# Reading the interface of a phosphatase minibinder

The target, a serine/threonine-protein phosphatase from Mycoplasmatota: MQWLVKSIKGDFRDENQDRVEIIEKDNTVLALLCDGMGGHFGGSFASSIAVNVIAKEFLDNFNSNLGDHKKWFYDLIDIVKINMKRQSINEEMHDMGTTLTAALILKKQKKIIIFNSGDSRTYILNKNNDLIQITVDHNYYNQLIQEGYDKVIANSQRESKYLTSALGPTKKTTLEVFELNTESYMKTRSILLTSDGVHSFLNNDEIELIVRNCDLSLKNRIETILTSAQIANSNDNISVALIDFEEEDYV

The starting design, an 88-residue minibinder: MSTKEKRKEFLREFLERQAQRKEKAQDLLDELEAELEELEDDDDDDDDDDDIRNLKGSISYYKELIIYISAKARTAAIELIEIDEDDD

The two are predicted to dock like this:
Amino acid sequence: MQWLVKSIKGDFRDENQDRVEIIEKDNTVLALLCDGMGGHFGGSFASSIAVNVIAKEFLDNFNSNLGDHKKWFYDLIDIVKINMKRQSINEEMHDMGTTLTAALILKKQKKIIIFNSGDSRTYILNKNNDLIQITVDHNYYNQLIQEGYDKVIANSQRESKYLTSALGPTKKTTLEVFELNTESYMKTRSILLTSDGVHSFLNNDEIELIVRNCDLSLKNRIETILTSAQIANSNDNISVALIDFEEEDYV
Amino acid sequence: MSTKEKRKEFLREFLERQAQRKEKAQDLLDELEAELEELEDDDDDDDDDDDIRNLKGSISYYKELIIYISAKARTAAIELIEIDEDDD
């Protein structure tokens, strides 16, 4: 299994508040992407706490033979929120937060468990070269759709892209979990994590064209995603994690 | 603003964004094609084979992107015309 991550500030932001990391332990790969929010470095602080706490707990305490990996991750999110609250020393930091999208790839079990809070995304590329968005954005648009409003009305709201879930000292946190069983694992070619600096400016068909391109190396697929978002006038931090399965990952 | 007027405004803004995006994609495509031409003239083949393959992949992508943008713009332009005809 091969992977790369890339995160850039972009030309319109003073700071990169995205954090992205891929780590491996015990025949398991954990990919993380956190998109920080909050002024005066609060967002970069929140995303850094989330990635650093999760990565440390994974490397120190993760055991792929333990039975309930979903519960393990739920408990880990509680630790993240406690750390954020403890380190929130002023009023500006109380409103800090971060998205989280994560993929836990269990190579022994041939399973993928995806976790999401917010509007960062995790996709899979299957063996038919279809890019499938697994996560559903936690935003006001999707809240309105769930409440029965039609797509035109929901999309017309000024607040349609406002988050309805995030990690933070004072944030409402909904952690949504998606399990891909062994059949789905065996059909997976790649896993892609993006911040909204990518997918607010490239639709899923455009991202698919890049990720499925067999003439592009792993590095150049990532660079092409970043460049394509920039020419689509992305005005945000731009972050990508891309994981390619290899033949040994199916055995 | 009516739902119809909101849709027309959205379509006009979408068309403008796609035109700008197409221009930038074409500029990048022209740069990549010039870079490919330069590398194909170089004597150092071993390193160039991977670079040439990646350039061809990028060129292929931007060609497909321009076709995709043009198709989306055409669909939006047709819808805008149809909305104007229904006003009669």

The site runs from target Phe201 to Asn233. Its helices display acidic Asp205, Glu206 and Glu223 alongside hydrophobic Leu209, Ile210 and Ile231. Its loops supply Asn203 and the stretch from Asn213 to Ser217. The binder meets this surface with its first and second helices.

All structures and binding effects here are computed estimates that only experiments could confirm. Each variant is compared with the baseline, the best design up to that point.

## Leu28Ala/Arg53Pro

Problem: What follows from placing alanine in the binder's first helix and proline in its second?

Solution: The pair is predicted to be strongly deleterious, and no reliable pose emerges. Binder Leu28 originally rests on target Ile231, while Arg53 forms a salt bridge with Asp215 and a hydrogen bond to the Cys214 backbone. Alanine shortens the reach, and proline removes the charge and may distort the helix. Either could be responsible.

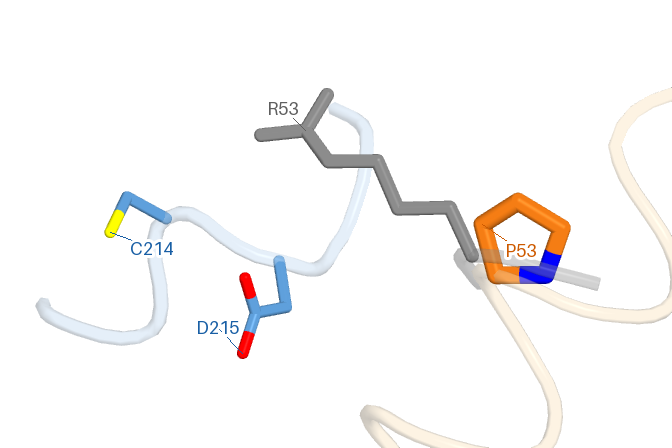
Arg53Pro beside target Cys214 and Asp215, with the old side chain gray, the new one orange and target residues blue. Dashes in these pictures mark polar contacts in a single prediction; the discussion ignores those that don't recur across predictions.

## Lys24Ala/Ser58Lys

Problem: Suppose the first helix gives up a lysine and the second acquires one?

Solution: This variant is predicted to be strongly beneficial and becomes the baseline. Binder Ser58 only grazes target Leu216 and Thr224, whereas Lys58 packs against Asn220 and hydrogen-bonds to it. Binder Asn54 also gains a bond to Ser217. Ala24 keeps the contact with Ile231 but gives up the bond to Asn233. Lysine's reach plausibly helps, though the swaps are not tested separately.

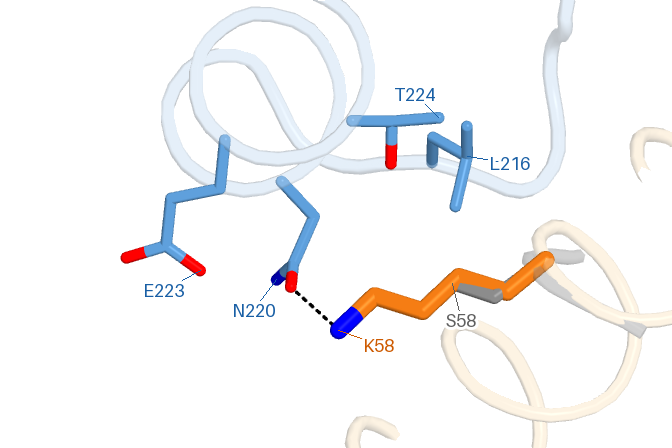
Ser58Lys with target Leu216, Asn220, Glu223 and Thr224.

## Ala24Val/Asn54His

Problem: How do valine in the first helix and histidine in the second fare together?

Solution: They are predicted to be strongly deleterious, leaving the binder's placement uncertain. In the baseline, binder Ala24 touches target Ile231, and Asn54 hydrogen-bonds to Asn220 and to both the backbone and side chain of Ser217. Histidine may not reproduce that geometry, and valine is a poorer helix former than alanine.

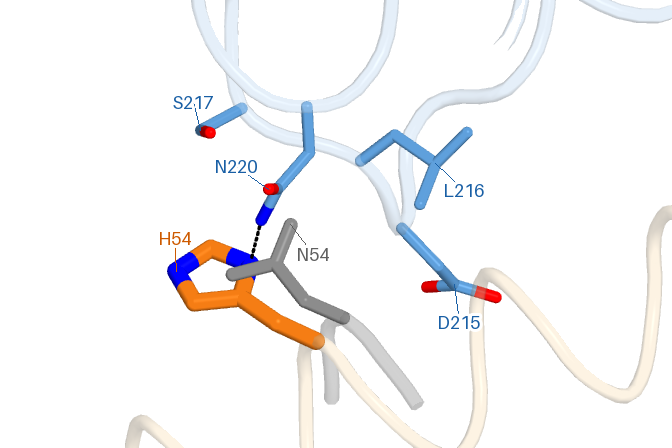
Asn54His with target Asp215, Leu216, Ser217 and Asn220.

## Arg53Tyr

Problem: What does an aromatic ring do in place of this second-helix arginine?

Solution: The swap is predicted to be strongly deleterious. Binder Arg53 lies against target Asp215, which tyrosine scarcely reaches. Binder Asn54 also loses its bonds to Ser217, and Gly57 its backbone bond to Asn213. A flexible cation beside the acidic loop appears to steady the neighboring contacts.

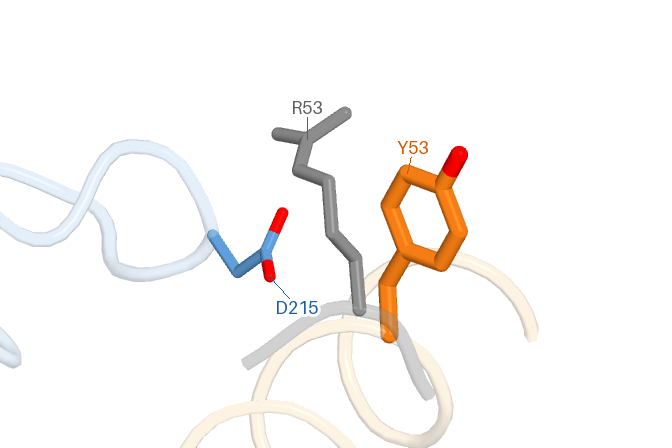
Arg53Tyr next to target Asp215.

## Lys58Tyr

Problem: And if tyrosine replaces the second helix's Lys58?

Solution: The predicted effect is strongly deleterious. Binder Tyr58 keeps the hydrogen bond to target Asn220 and adds packing on Leu216. However, Arg53 comes away from Asp215, and Asn54 loses its bonds to Ser217. The rigid ring may gain local contact at the cost of the fit along the loop.

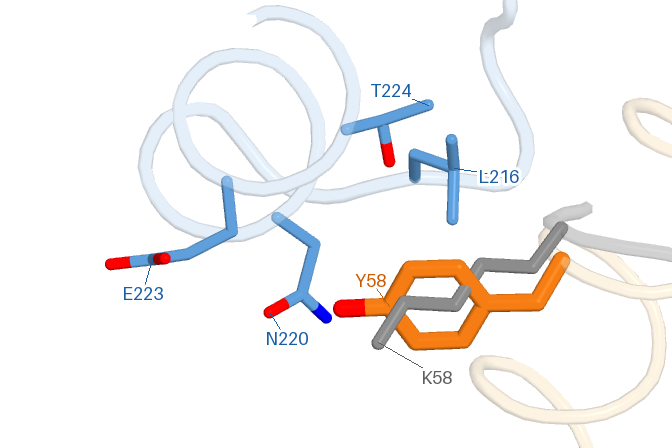
Lys58Tyr among target Leu216, Asn220, Glu223 and Thr224.

## Leu28Tyr/Tyr68Trp/Ala71Gln

Problem: What comes of enlarging one side chain in the first helix and two in the second?

Solution: Together, the swaps are predicted to be deleterious. Binder Tyr28 adds target Thr227 to the existing Ile231 contact, but Ala24 loses Ile231. Trp68 packs on Asn203 and Glu206, giving up tyrosine's bond to Asn203 and its contact with Asp205. Position 71 has no steady partner before or after, and Lys58 gains a salt bridge with Glu223. These mixed changes single out no cause.

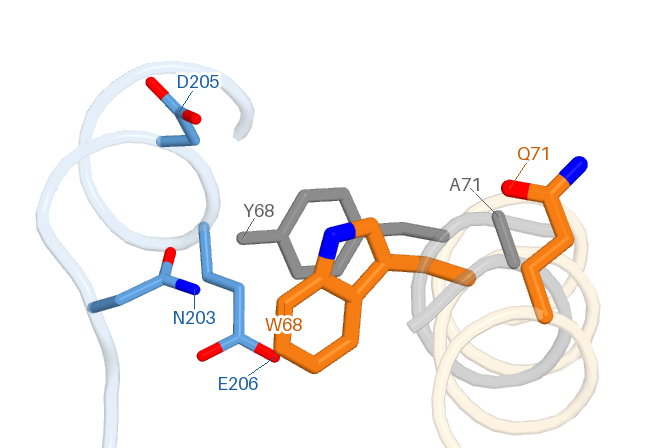
Tyr68Trp and Ala71Gln with target Asn203, Asp205 and Glu206.

## Arg53Thr/Tyr61Ala/Glu64Phe

Problem: How does the second helix respond when two side chains shrink and a third turns aromatic?

Solution: This combination is predicted to be strongly deleterious, with no dependable pose. Binder Tyr61 normally covers target Leu209, Ile210, Thr224 and Ser228, hydrogen-bonding to the last. Alanine cannot fill that space, which makes it a likely contributor. The swaps also replace Arg53 at Asp215 and Glu64 at Leu209, so the cause remains open.

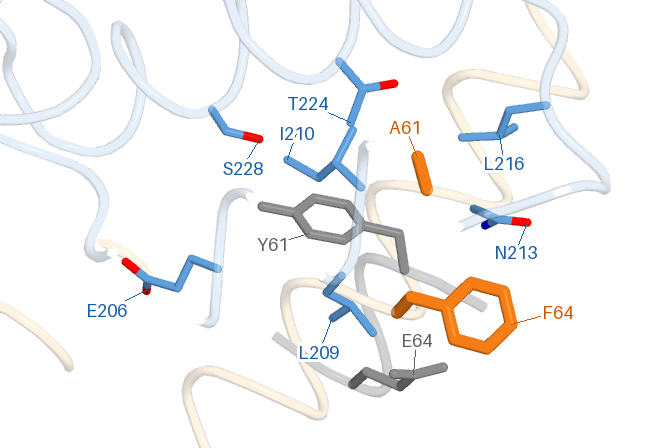
Tyr61Ala and Glu64Phe with target Glu206, Leu209, Ile210, Asn213, Leu216, Thr224 and Ser228.

## Arg53Tyr/Lys58Glu/Tyr68Leu

Problem: What happens when tyrosine, glutamate and leucine enter the second helix together?

Solution: The set is predicted to be strongly deleterious. Binder Tyr53, already unfavorable alone, again only brushes target Asp215. Glu58 loses Asn220 and may be repelled by Glu223, while Asn54 drops one bond to Ser217. Leu68 trades Asn203, Asp205 and Glu206 for Leu209. New salt bridges from binder Lys72 to Asp205 and Glu206 evidently do not compensate.

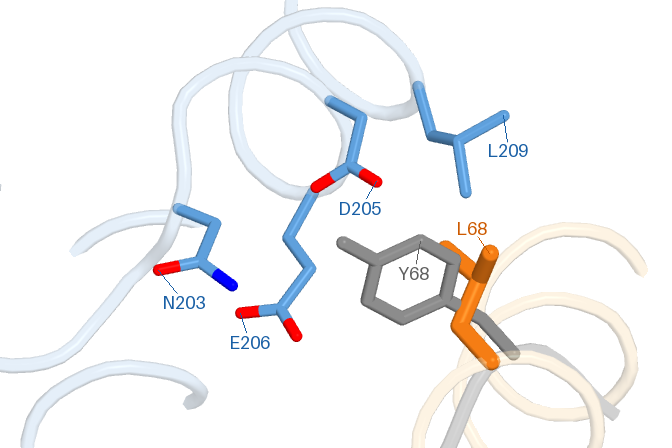
Tyr68Leu with target Asn203, Asp205, Glu206 and Leu209.

## Lys72Tyr

Problem: Further along the second helix, how does tyrosine compare with lysine?

Solution: Tyrosine is predicted to be beneficial and enters the baseline. Binder Lys72 has no steady partner, whereas Tyr72 hydrogen-bonds to target Asn203. Binder Tyr68 relinquishes its own bond to Asn203 and settles on Leu209. The gain may come from dividing the polar and hydrophobic work between two rings.

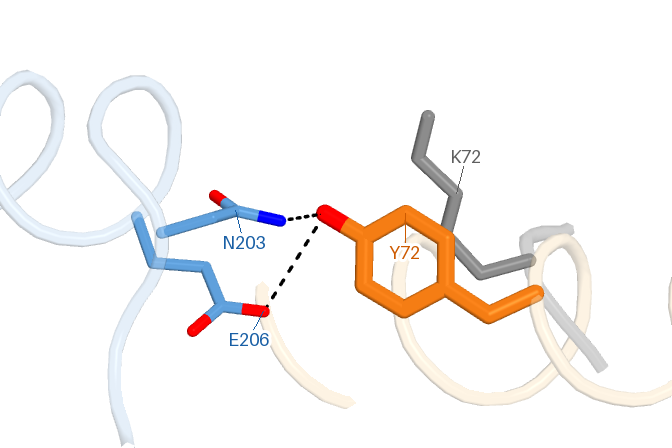
Lys72Tyr near target Asn203 and Glu206.

## Asn54Arg/Tyr61Phe/Tyr72His

Problem: What is the effect of arginine, phenylalanine and histidine spaced along the second helix?

Solution: They are predicted to be strongly deleterious. Binder Arg54 still touches target Asn220 but makes none of asparagine's hydrogen bonds, and Lys58 loses Asn220 altogether. Phe61 preserves the packing without the bond to Ser228, while His72 still bonds to Asn203. The lost polar network is a plausible cause, though no swap is isolated.

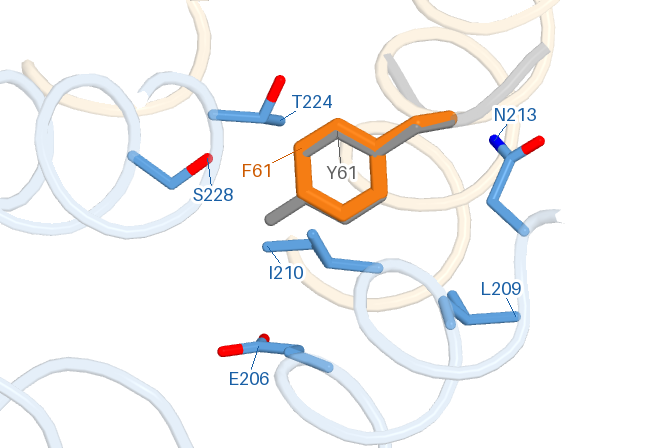
Tyr61Phe with target Glu206, Leu209, Ile210, Asn213, Thr224 and Ser228.

## Tyr62Phe/Tyr72Leu

Problem: Suppose two second-helix tyrosines become purely hydrophobic residues?

Solution: A deleterious effect is predicted. Binder position 62 only skims target Thr227, Ser228 and Ile231 with either ring. Leu72 cannot hydrogen-bond to Asn203, so Tyr68 returns there and leaves Leu209. Although binder Arg21 gains contact with Ile231, undoing the arrangement of residues 68 and 72 probably costs more.

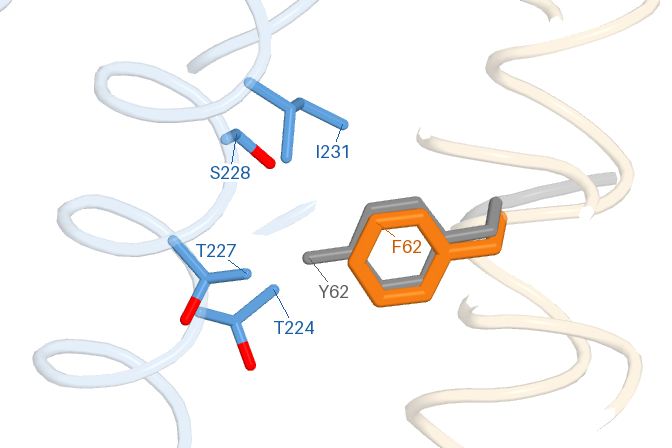
Tyr62Phe with target Thr224, Thr227, Ser228 and Ile231.

## Lys58Arg/Tyr72Phe

Problem: How do two chemically conservative swaps in the second helix play out?

Solution: The pair is predicted to be strongly deleterious. Binder Arg58 lies on target Leu216 instead of bonding to Asn220. Phe72 touches Asn203 but lacks the hydroxyl to bond with it. Keeping the charge and the ring is apparently insufficient when both hydrogen bonds disappear.

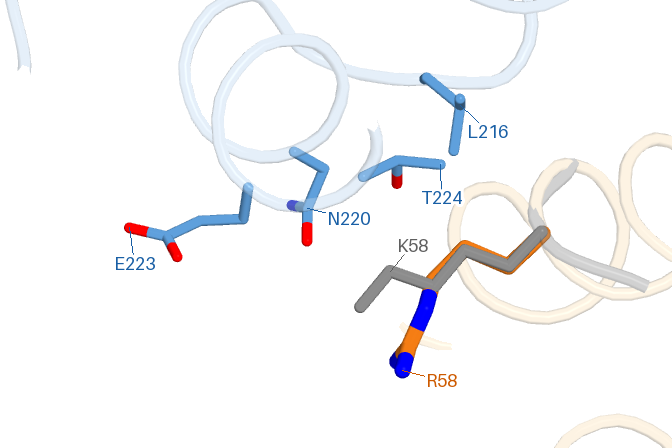
Lys58Arg with target Leu216, Asn220, Glu223 and Thr224.

## Leu28His/Tyr62Phe/Tyr68Trp

Problem: What results from histidine in the first helix, with phenylalanine and tryptophan in the second?

Solution: The trio is predicted to be beneficial and forms the new baseline. Binder His28 packs on target Thr227 and Ile231, where leucine now only grazes Thr227. Phe62 turns glancing contacts into packing on Thr224, Ser228 and Ile231, and Trp68 adds Glu206 to Asp205 and Leu209. Binder Arg21 also gains Ile231, and Lys58 a salt bridge with Glu223. Phe62 and Trp68 each appear earlier in unfavorable variants, so context seems to matter, and the credit belongs to the combination.

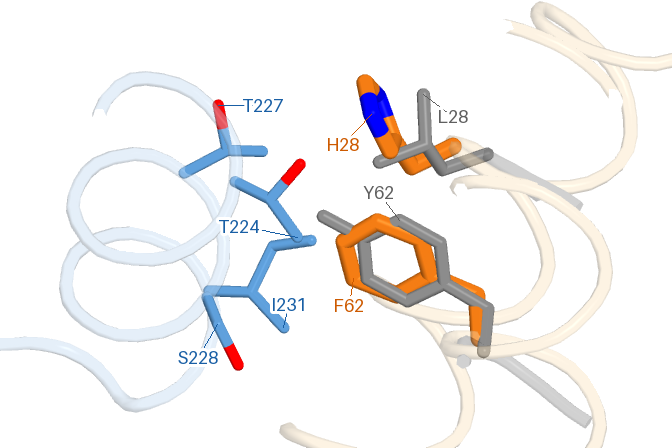
Tyr62Phe and Leu28His with target Thr224, Thr227, Ser228 and Ile231.

## Ala24Arg

Problem: What does a long, charged side chain do at this first-helix position?

Solution: Arginine is predicted to be neutral, so the baseline keeps alanine. Both binder residues pack on target Ile231, and arginine adds a hydrogen bond to its backbone. The contacts do not explain why that bond brings no clear gain.

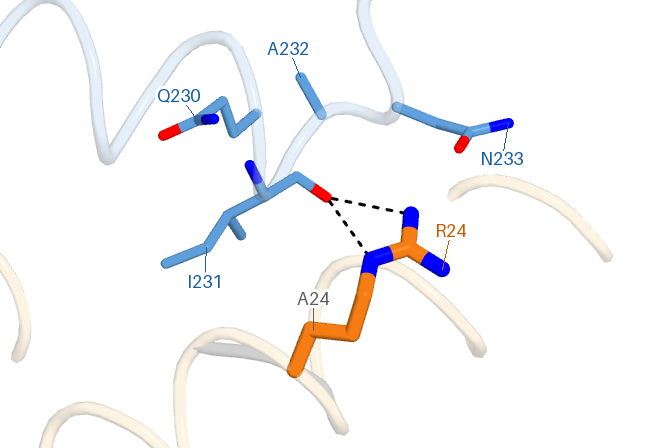
Ala24Arg with target Gln230, Ile231, Ala232 and Asn233.

## Asn54Leu/Tyr72Leu

Problem: How do leucines fare at these two widely separated second-helix positions?

Solution: They are predicted to be strongly deleterious, and the complex cannot be modelled with confidence. In the baseline, binder Asn54 bonds to target Ser217 and Asn220, and Tyr72 to Asn203 and Glu206. Leucine side chains form no hydrogen bonds, so both ends of the contact probably lose their hold.

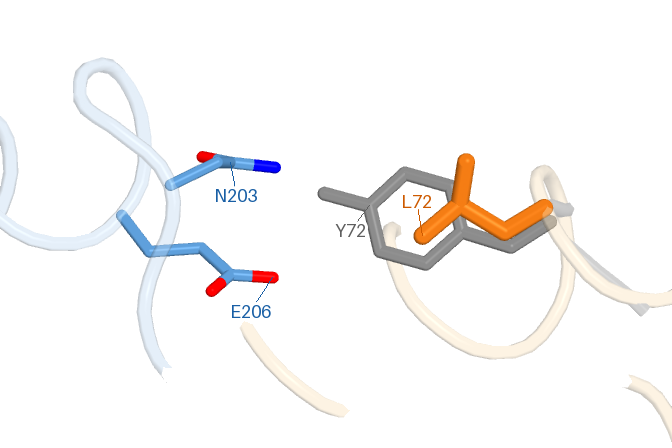
Tyr72Leu, overlaid on the baseline's pose, with target Asn203 and Glu206.

## Ala25Gly/Lys58Met/Tyr72His

Problem: What about glycine in the first helix, with methionine and histidine in the second?

Solution: The prediction is strongly deleterious, without a trustworthy pose. Binder Ala25 hardly touches target Ile231, but glycine could loosen its helix. Methionine lacks the amine with which Lys58 engages Asn220 and Glu223, and histidine may not span Asn203 and Glu206 as Tyr72 does. Their separate contributions are unknown.

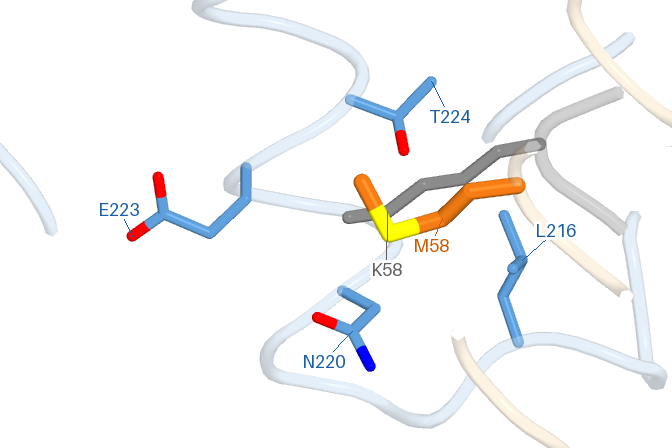
Lys58Met with target Leu216, Asn220, Glu223 and Thr224.

## The final design

The best design carries Lys24Ala/Leu28His/Ser58Lys/Tyr62Phe/Tyr68Trp/Lys72Tyr. Together these swaps are predicted to be strongly beneficial relative to the start, and the interface is modelled with confidence.

Its sequence: MSTKEKRKEFLREFLERQAQRKEAAQDHLDELEAELEELEDDDDDDDDDDDIRNLKGKISYFKELIIWISAYARTAAIELIEIDEDDD

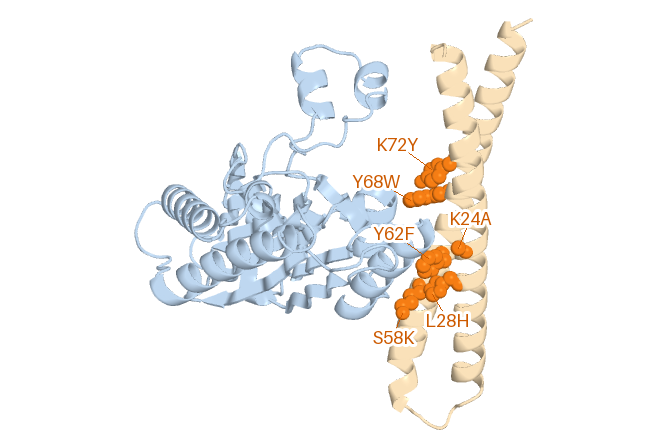
The whole final complex, with the target pale blue, the binder pale orange and side chains that differ from the start as orange spheres.

## What this target wants

At one end of the second helix, the predictions favor a precise polar network: binder Arg53 against target Cys214 and Asp215, Asn54 bonded to Ser217 and Asn220, and Lys58 reaching Asn220 and Glu223. The backbone of binder Gly57 adds a bond to Asn213.

In the middle, they favor rings. Binder Tyr61 covers target Leu209 and Ile210 and bonds to Ser228, while Phe62 and His28 close around Ile231. At the far end, binder Trp68 lies across Asp205, Glu206 and Leu209, Arg21 pairs with Glu206, and Tyr72 offers a hydroxyl to Asn203 and Glu206. Position 24 accepts alanine or arginine.

The predictions argue against tyrosine at binder position 53 or 58. More tentatively, because the evidence comes from combined swaps, they discourage other replacements of Arg53 or Lys58, replacing Asn54, and removing the hydroxyl of Tyr61 or Tyr72. Above all, they disfavor gaining a local contact at the expense of the hydrogen bonds around target Ser217 and Asn220.